Editing a nanobody against a KaiB family clock protein

An aspartate near the end of a helix, just before the chain runs out into a loop, is the most distinctive residue of this site on a circadian clock KaiB family protein from Alphaproteobacteria. The binder is a nanobody (VHH). Every structure and outcome described here is computed, and none has been measured.

The target sequence: MDLVETPSSGAVLRLRLYVARSTPNSVRAEHNLSLILDGLDLGTTPPELEIIDVFSQPRRAITDGIIVTPTLICQAADKRLFLMGDLTDHAQVRRVLMDLMTA

The starting nanobody: DVQLQESGGGLVQAGGSLRLSCAASGSTGRIIAMGWWRQAPGKEREFVARIFQSGRIELADSVKGRFTISIDSAENTLALQMNRLKPEDTAVYYCFAIYRGNYWGQGTQVTVSS

Numbering is sequential along each chain and follows no antibody scheme. The aspartate is target D38, and the binder's CDR2 gathers around it. CDR1 touches the same helix, framework residues meet the loop at target G43, T44 and P46, and CDR3 lies along the strand from target E48 to I51. Each step is made on the baseline, meaning the best design so far, and compared with it.

Step 1 is R56->M in CDR2. The arginine forms a salt bridge with target D38 and hydrogen bonds to the backbone of target D38 and L40. Predicted affinity falls sharply, and the variant cannot be placed reliably on the target. Methionine has the reach but no side-chain donor, so it probably leaves the carbonyls at the helix end without a partner. R56 stays.

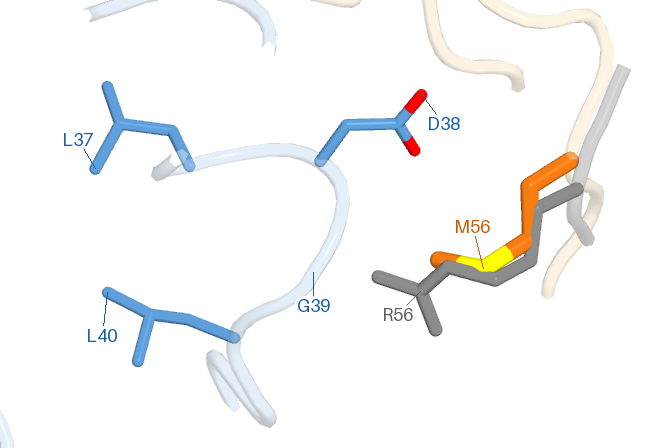
R56->M beside target D38 and L40, with the old side chain in gray, the new one in orange and target residues in blue. Here and below, any dashes link polar atoms that lie close in one sampled model; the description keeps to bonds found in a majority of the models.

Step 2 is G101->R in CDR3, where the glycine only grazes target L49. The modelled interface improves. The arginine lies against target E50, and binder N102 gains a backbone-to-backbone hydrogen bond with target L49. A long side chain seems to cover surface that glycine leaves bare; the charges are also complementary, although no salt bridge appears. This becomes the baseline.

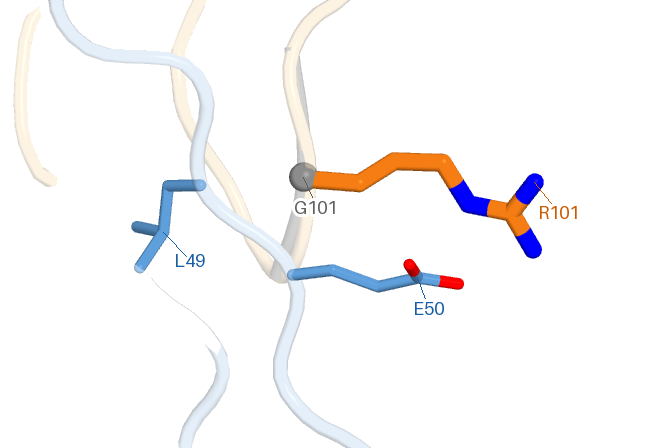
G101->R with target L49 and E50.

Step 3 is N102->R, also in CDR3. The asparagine hydrogen bonds to the backbone of target P47 and L49 and rests against E48, while its own backbone pairs with L49. The edit is expected to hurt badly, and no trustworthy binding mode emerges. Asparagine's short amide can both donate and accept at a strand edge, and a long arginine probably cannot reproduce that geometry. The baseline keeps N102.

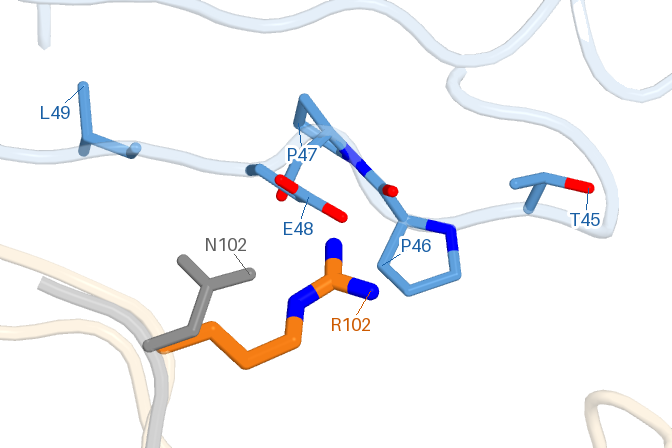
N102->R laid onto the earlier design's pose, with target P47, E48 and L49.

Step 4 is A33->M in CDR1, where the alanine has no consistent contact with the target. Predicted affinity rises substantially, yet the methionine only brushes target L42 and P47. Elsewhere, binder Q53 gains a hydrogen bond to target S34, binder R50 loses its packing with target L42, and binder E58 is no longer close to the like charge of target D41. Methionine may fill a hydrophobic gap and settle the pose, though such light contacts hardly explain the size of the gain. M33 is carried forward.

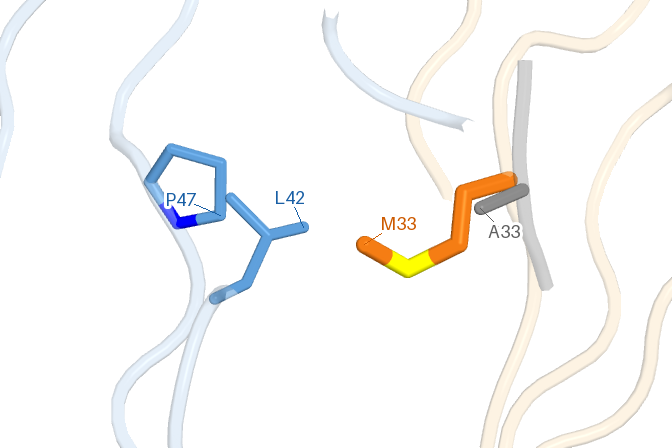
A33->M with target L42 and P47.

Step 5 is I32->L + Q53->L + I98->A, an edit in each CDR. I32 sits against target S34, Q53 hydrogen bonds to that serine, and I98 covers target P47 and L49. The variant scores far below the baseline. L32 keeps S34 and adds L49, but L53 only skims S34, and A98 retains just a faint contact with L49. The lost hydrophobic cover and the lost hydrogen bond are both plausible causes, and this step cannot separate them. All three edits are dropped.

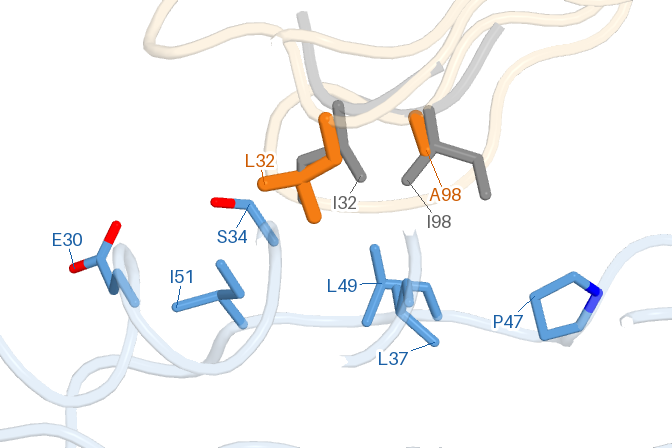
I32->L and I98->A with target S34, L37, P47 and L49.

Step 6 is R100->H in CDR3. The arginine makes a salt bridge with target E30, lies against target I51 and pairs with I51 backbone to backbone. Predicted affinity is essentially unchanged. Histidine keeps only the backbone hydrogen bond, which suggests that the side-chain contacts add little here. An exposed salt bridge often gains little over the same charges in water. The baseline retains R100.

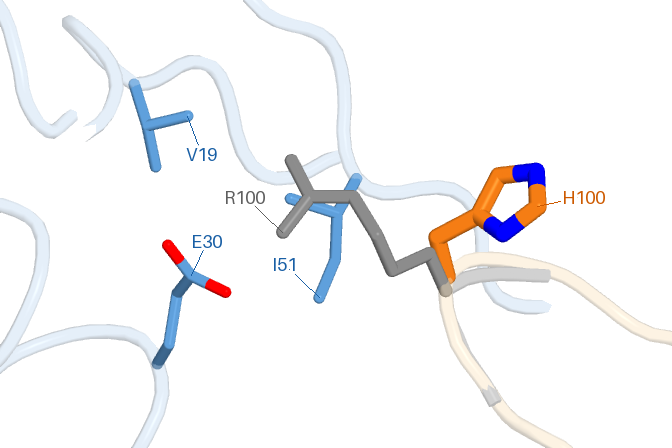
R100->H with target V19, E30 and I51.

Step 7 is I31->F + E58->D + R101->K. I31 in CDR1 has no lasting target contact, E58 in CDR2 just reaches target L40, and R101 rests on target E50. The combination is expected to help. K101 still lies against E50, while neither F31 nor D58 holds a contact. The hydrogen bond from binder Q53 to target S34 disappears, as does the salt bridge from binder R56 to target D38. The contacts do not explain the gain, and no single edit can be credited. All three enter the baseline.

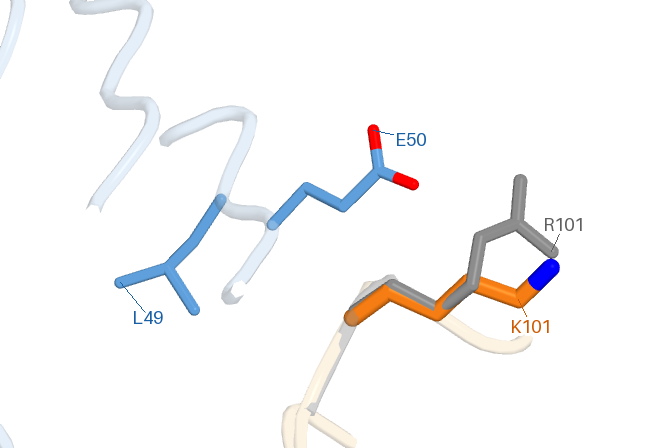
R101->K with target L49 and E50.

Step 8 is K101->N, replacing the lysine that lies along target E50. The modelled interface deteriorates. Asparagine makes only glancing contact with target L49 and E50, and neighbouring binder N102 loses its hydrogen bond to the target P47 backbone while picking up packing with L49. Taken with the earlier glycine, this suggests that the position benefits from length, positive charge or both. K101 remains.

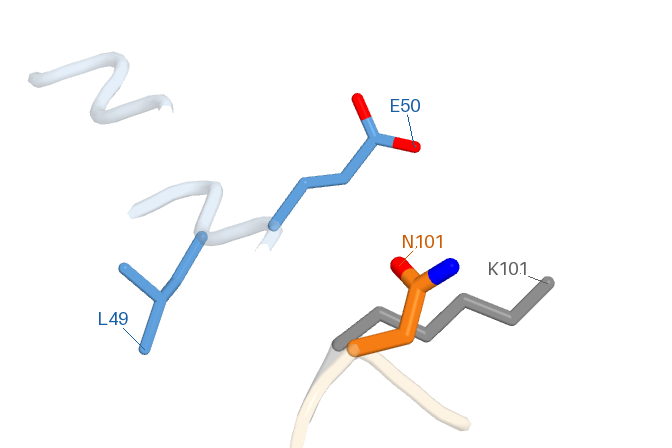
K101->N with target L49 and E50.

Step 9 is N102->K. In this baseline the asparagine hydrogen bonds to the backbone of target P47 and L49 and touches E48. Predicted affinity falls steeply. The lysine lies against E48 and forms a salt bridge with it, and binder M33 and F96 both gain packing with target P47, but the hydrogen bonds to the target backbone are gone. Those bonds probably hold CDR3 in register with the strand in a way that a flexible charge pair cannot. The edit is discarded.

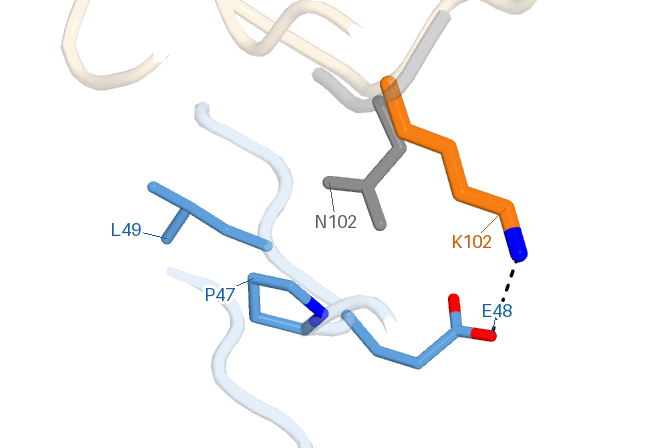
N102->K with target P47, E48 and L49.

Step 10 is M33->A + R100->E + K101->F. M33 lightly touches target L42 and P47, R100 engages target E30 and I51, and K101 sits on target E50. The result scores well below the baseline, by a large margin. A33 has no stable contact, E100 keeps only the backbone bond with I51, and F101 still lies against E50. Undoing the edit from step 4 is a likely contributor, and so is making CDR3 more negative beside two target glutamates, but their shares are unknown. None is kept.

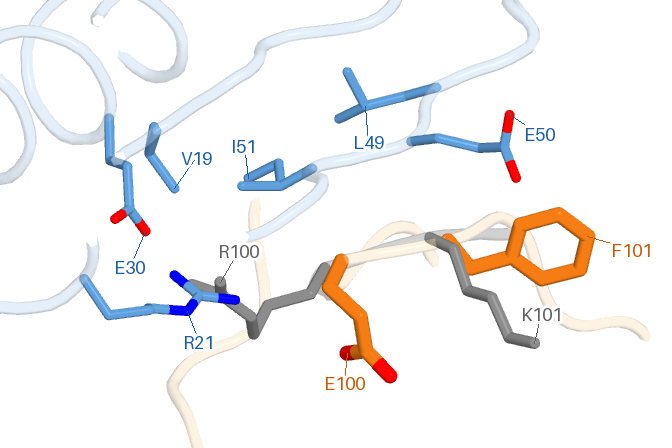
R100->E and K101->F with target E30, E50 and I51.

Step 11 is Y99->F in CDR3, where the tyrosine has only marginal contact with target L49. The modelled interface holds about level. Phenylalanine touches L49 just as lightly, so the hydroxyl appears to do little for this interface. Y99 is left in place.

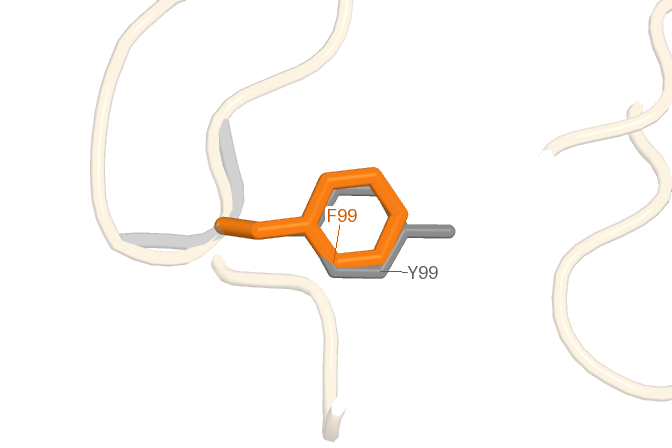
Y99->F, with no target residue close enough to be drawn.

Step 12 is F52->D + R100->N + N102->Y. F52 in CDR2 lies across target L37, D38 and L42, R100 meets target E30 and I51, and N102 bonds to the backbone of target P47 and L49. Predicted affinity falls a long way, and the prediction settles on no dependable pose. Aspartate would strip the cover from two leucines and bring a like charge toward D38, while tyrosine removes the amide at 102. Either could be enough, but the edits are not separated. The baseline stands.

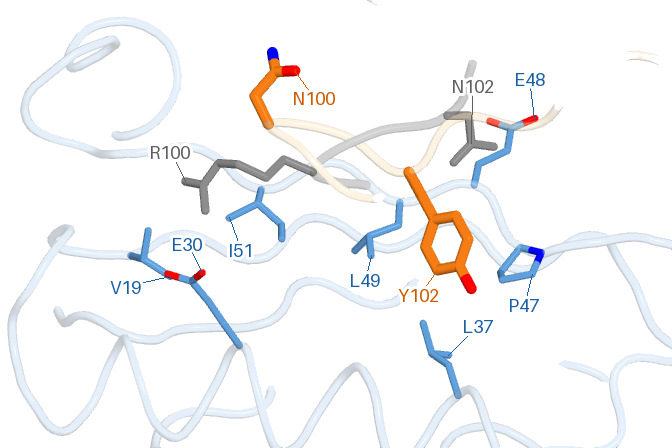
R100->N and N102->Y with target E30, P47, L49 and I51.

Step 13 is I98->T, changing the CDR3 isoleucine that spans target P47 and L49. This is expected to hurt. Threonine keeps L49 but loses P47, and binder N102 loses its hydrogen bond to the L49 backbone. Threonine is branched like isoleucine but smaller and more polar, so it likely covers this hydrophobic patch less well and may unsettle the nearby strand contacts. That also fits the alanine in step 5. I98 stays.

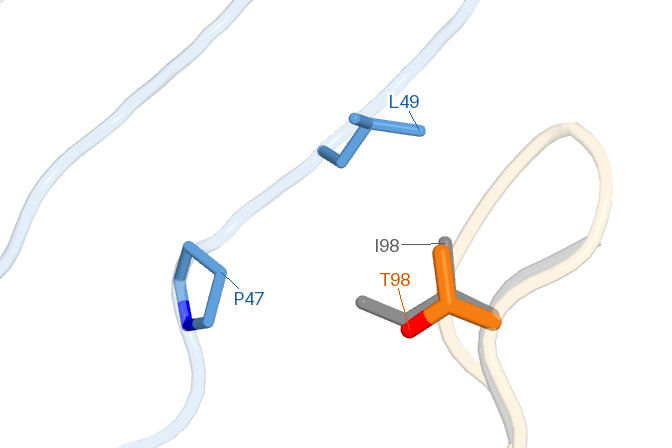
I98->T with target P47 and L49.

Step 14 is Q53->H in CDR2, where the glutamine now only grazes target S34 and D38. The variant scores about even with the baseline. Histidine makes no persistent contact, so there was apparently little to lose at this position. Q53 is retained.

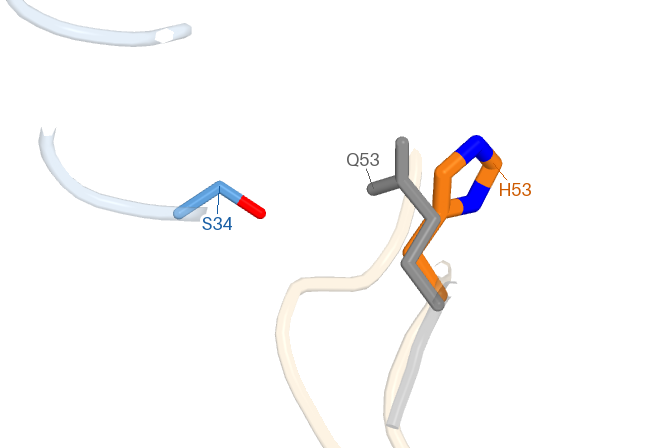
Q53->H with target S34.

Step 15 is S54->D in CDR2, where the serine hydrogen bonds to target D38. The modelled interface deteriorates severely. The new aspartate sits close to D38, and although binder R56 gains packing and a salt bridge with D38, that does not compensate. Trading a hydrogen bond for repulsion between carboxylates is the likely cause. The baseline keeps its serine.

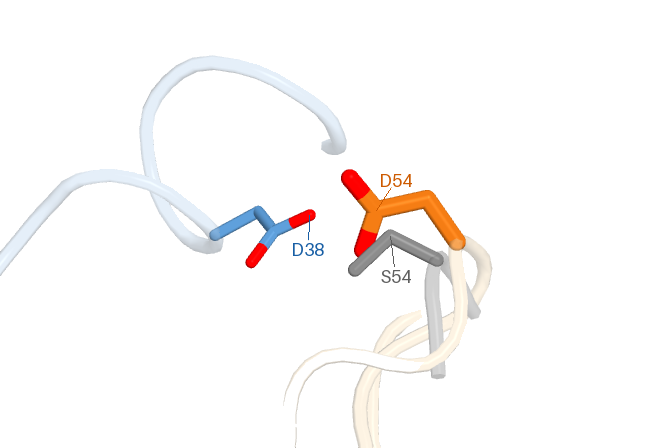
S54->D with target D38.

Step 16 is S54->H + R56->S + K101->R. S54 hydrogen bonds to target D38, R56 to the backbone of target D38 and L40, and K101 rests on target E50. Predicted affinity hardly moves, although the contacts are rearranged considerably. H54 hydrogen bonds to target S34, lies against S34, L35 and D38, and bonds to D38 through its backbone. S56 touches D38 and hydrogen bonds to it through both side chain and backbone, while R101 stays on E50.

Binder G55 also adds a backbone bond to D38, binder F52 gains target G39, and binder M33 sits more firmly on target P47. The new network around D38 probably makes up for the missing arginine, which does not show that serine at 56 would do alone. These edits are not adopted.

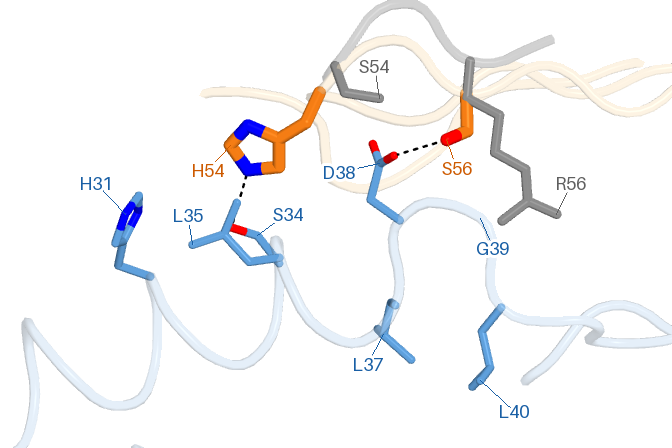
R56->S and S54->H with target S34, L35, D38 and L40.

Step 17 is R56->Y, again replacing the arginine that bonds to the backbone of target D38 and L40. The design scores below the baseline. Tyrosine makes only slight contact with D38 and neither backbone bond survives. Together with the methionine and serine variants, this suggests that the helix end needs well-placed hydrogen bond donors, which a rigid ring does not deliver here. R56 is kept.

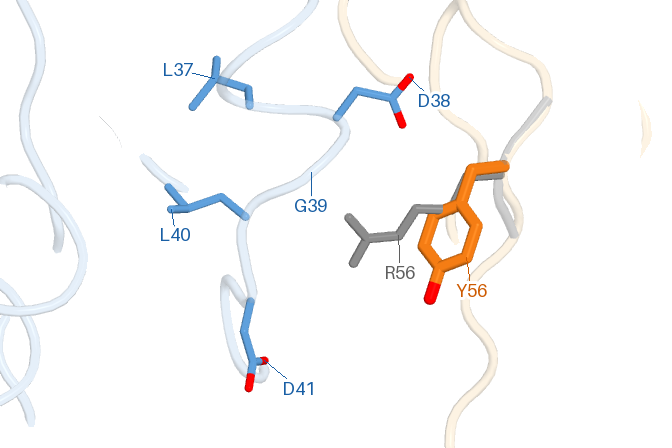
R56->Y with target D38 and L40.

The best design overall is the one from step 7. It differs from the start by I31->F + A33->M + E58->D + G101->K, and its predicted affinity is far higher, with a confidently modelled interface.

The final nanobody: DVQLQESGGGLVQAGGSLRLSCAASGSTGRFIMMGWWRQAPGKEREFVARIFQSGRIDLADSVKGRFTISIDSAENTLALQMNRLKPEDTAVYYCFAIYRKNYWGQGTQVTVSS

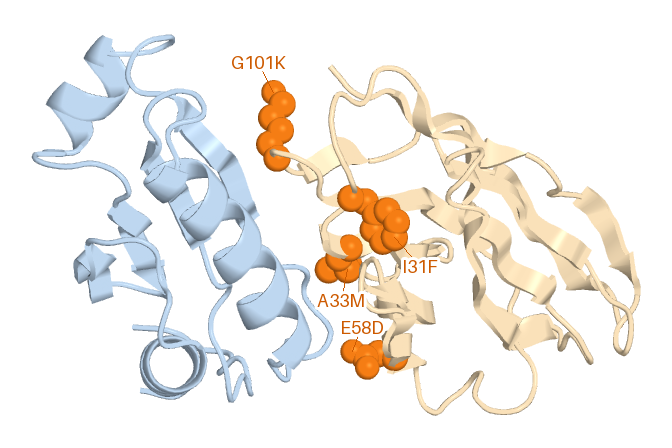
The whole final complex, with the target in pale blue, the binder in pale orange and the side chains that differ from the start as orange spheres.

For this target, the predictions favor hydrogen bonding at the helix end and along the strand edge, with hydrophobic cover in between. Target D38 and the adjoining backbone want donors, supplied by binder S54 and R56, or about equally well by the variant carrying H54 and S56. Along the strand, the preferred arrangement has a short asparagine at binder 102 for the backbone of target P47 and L49, and a long basic side chain at binder 101 against target E50.

In between, the models prefer methionine over alanine at binder 33, and isoleucine at binder 98 over target P47 and L49. Binder F52 covers target L37 and L42, though it is never changed alone. Binder W37, F96 and W104 surround target P46 and are untested. Binder positions 53, 99 and 100 tolerate the single edits tried.

The predictions argue against an acid next to target D38, methionine or tyrosine at binder 56, a smaller side chain at binder 98, and giving up hydrogen bonds to the target backbone in exchange for a surface salt bridge.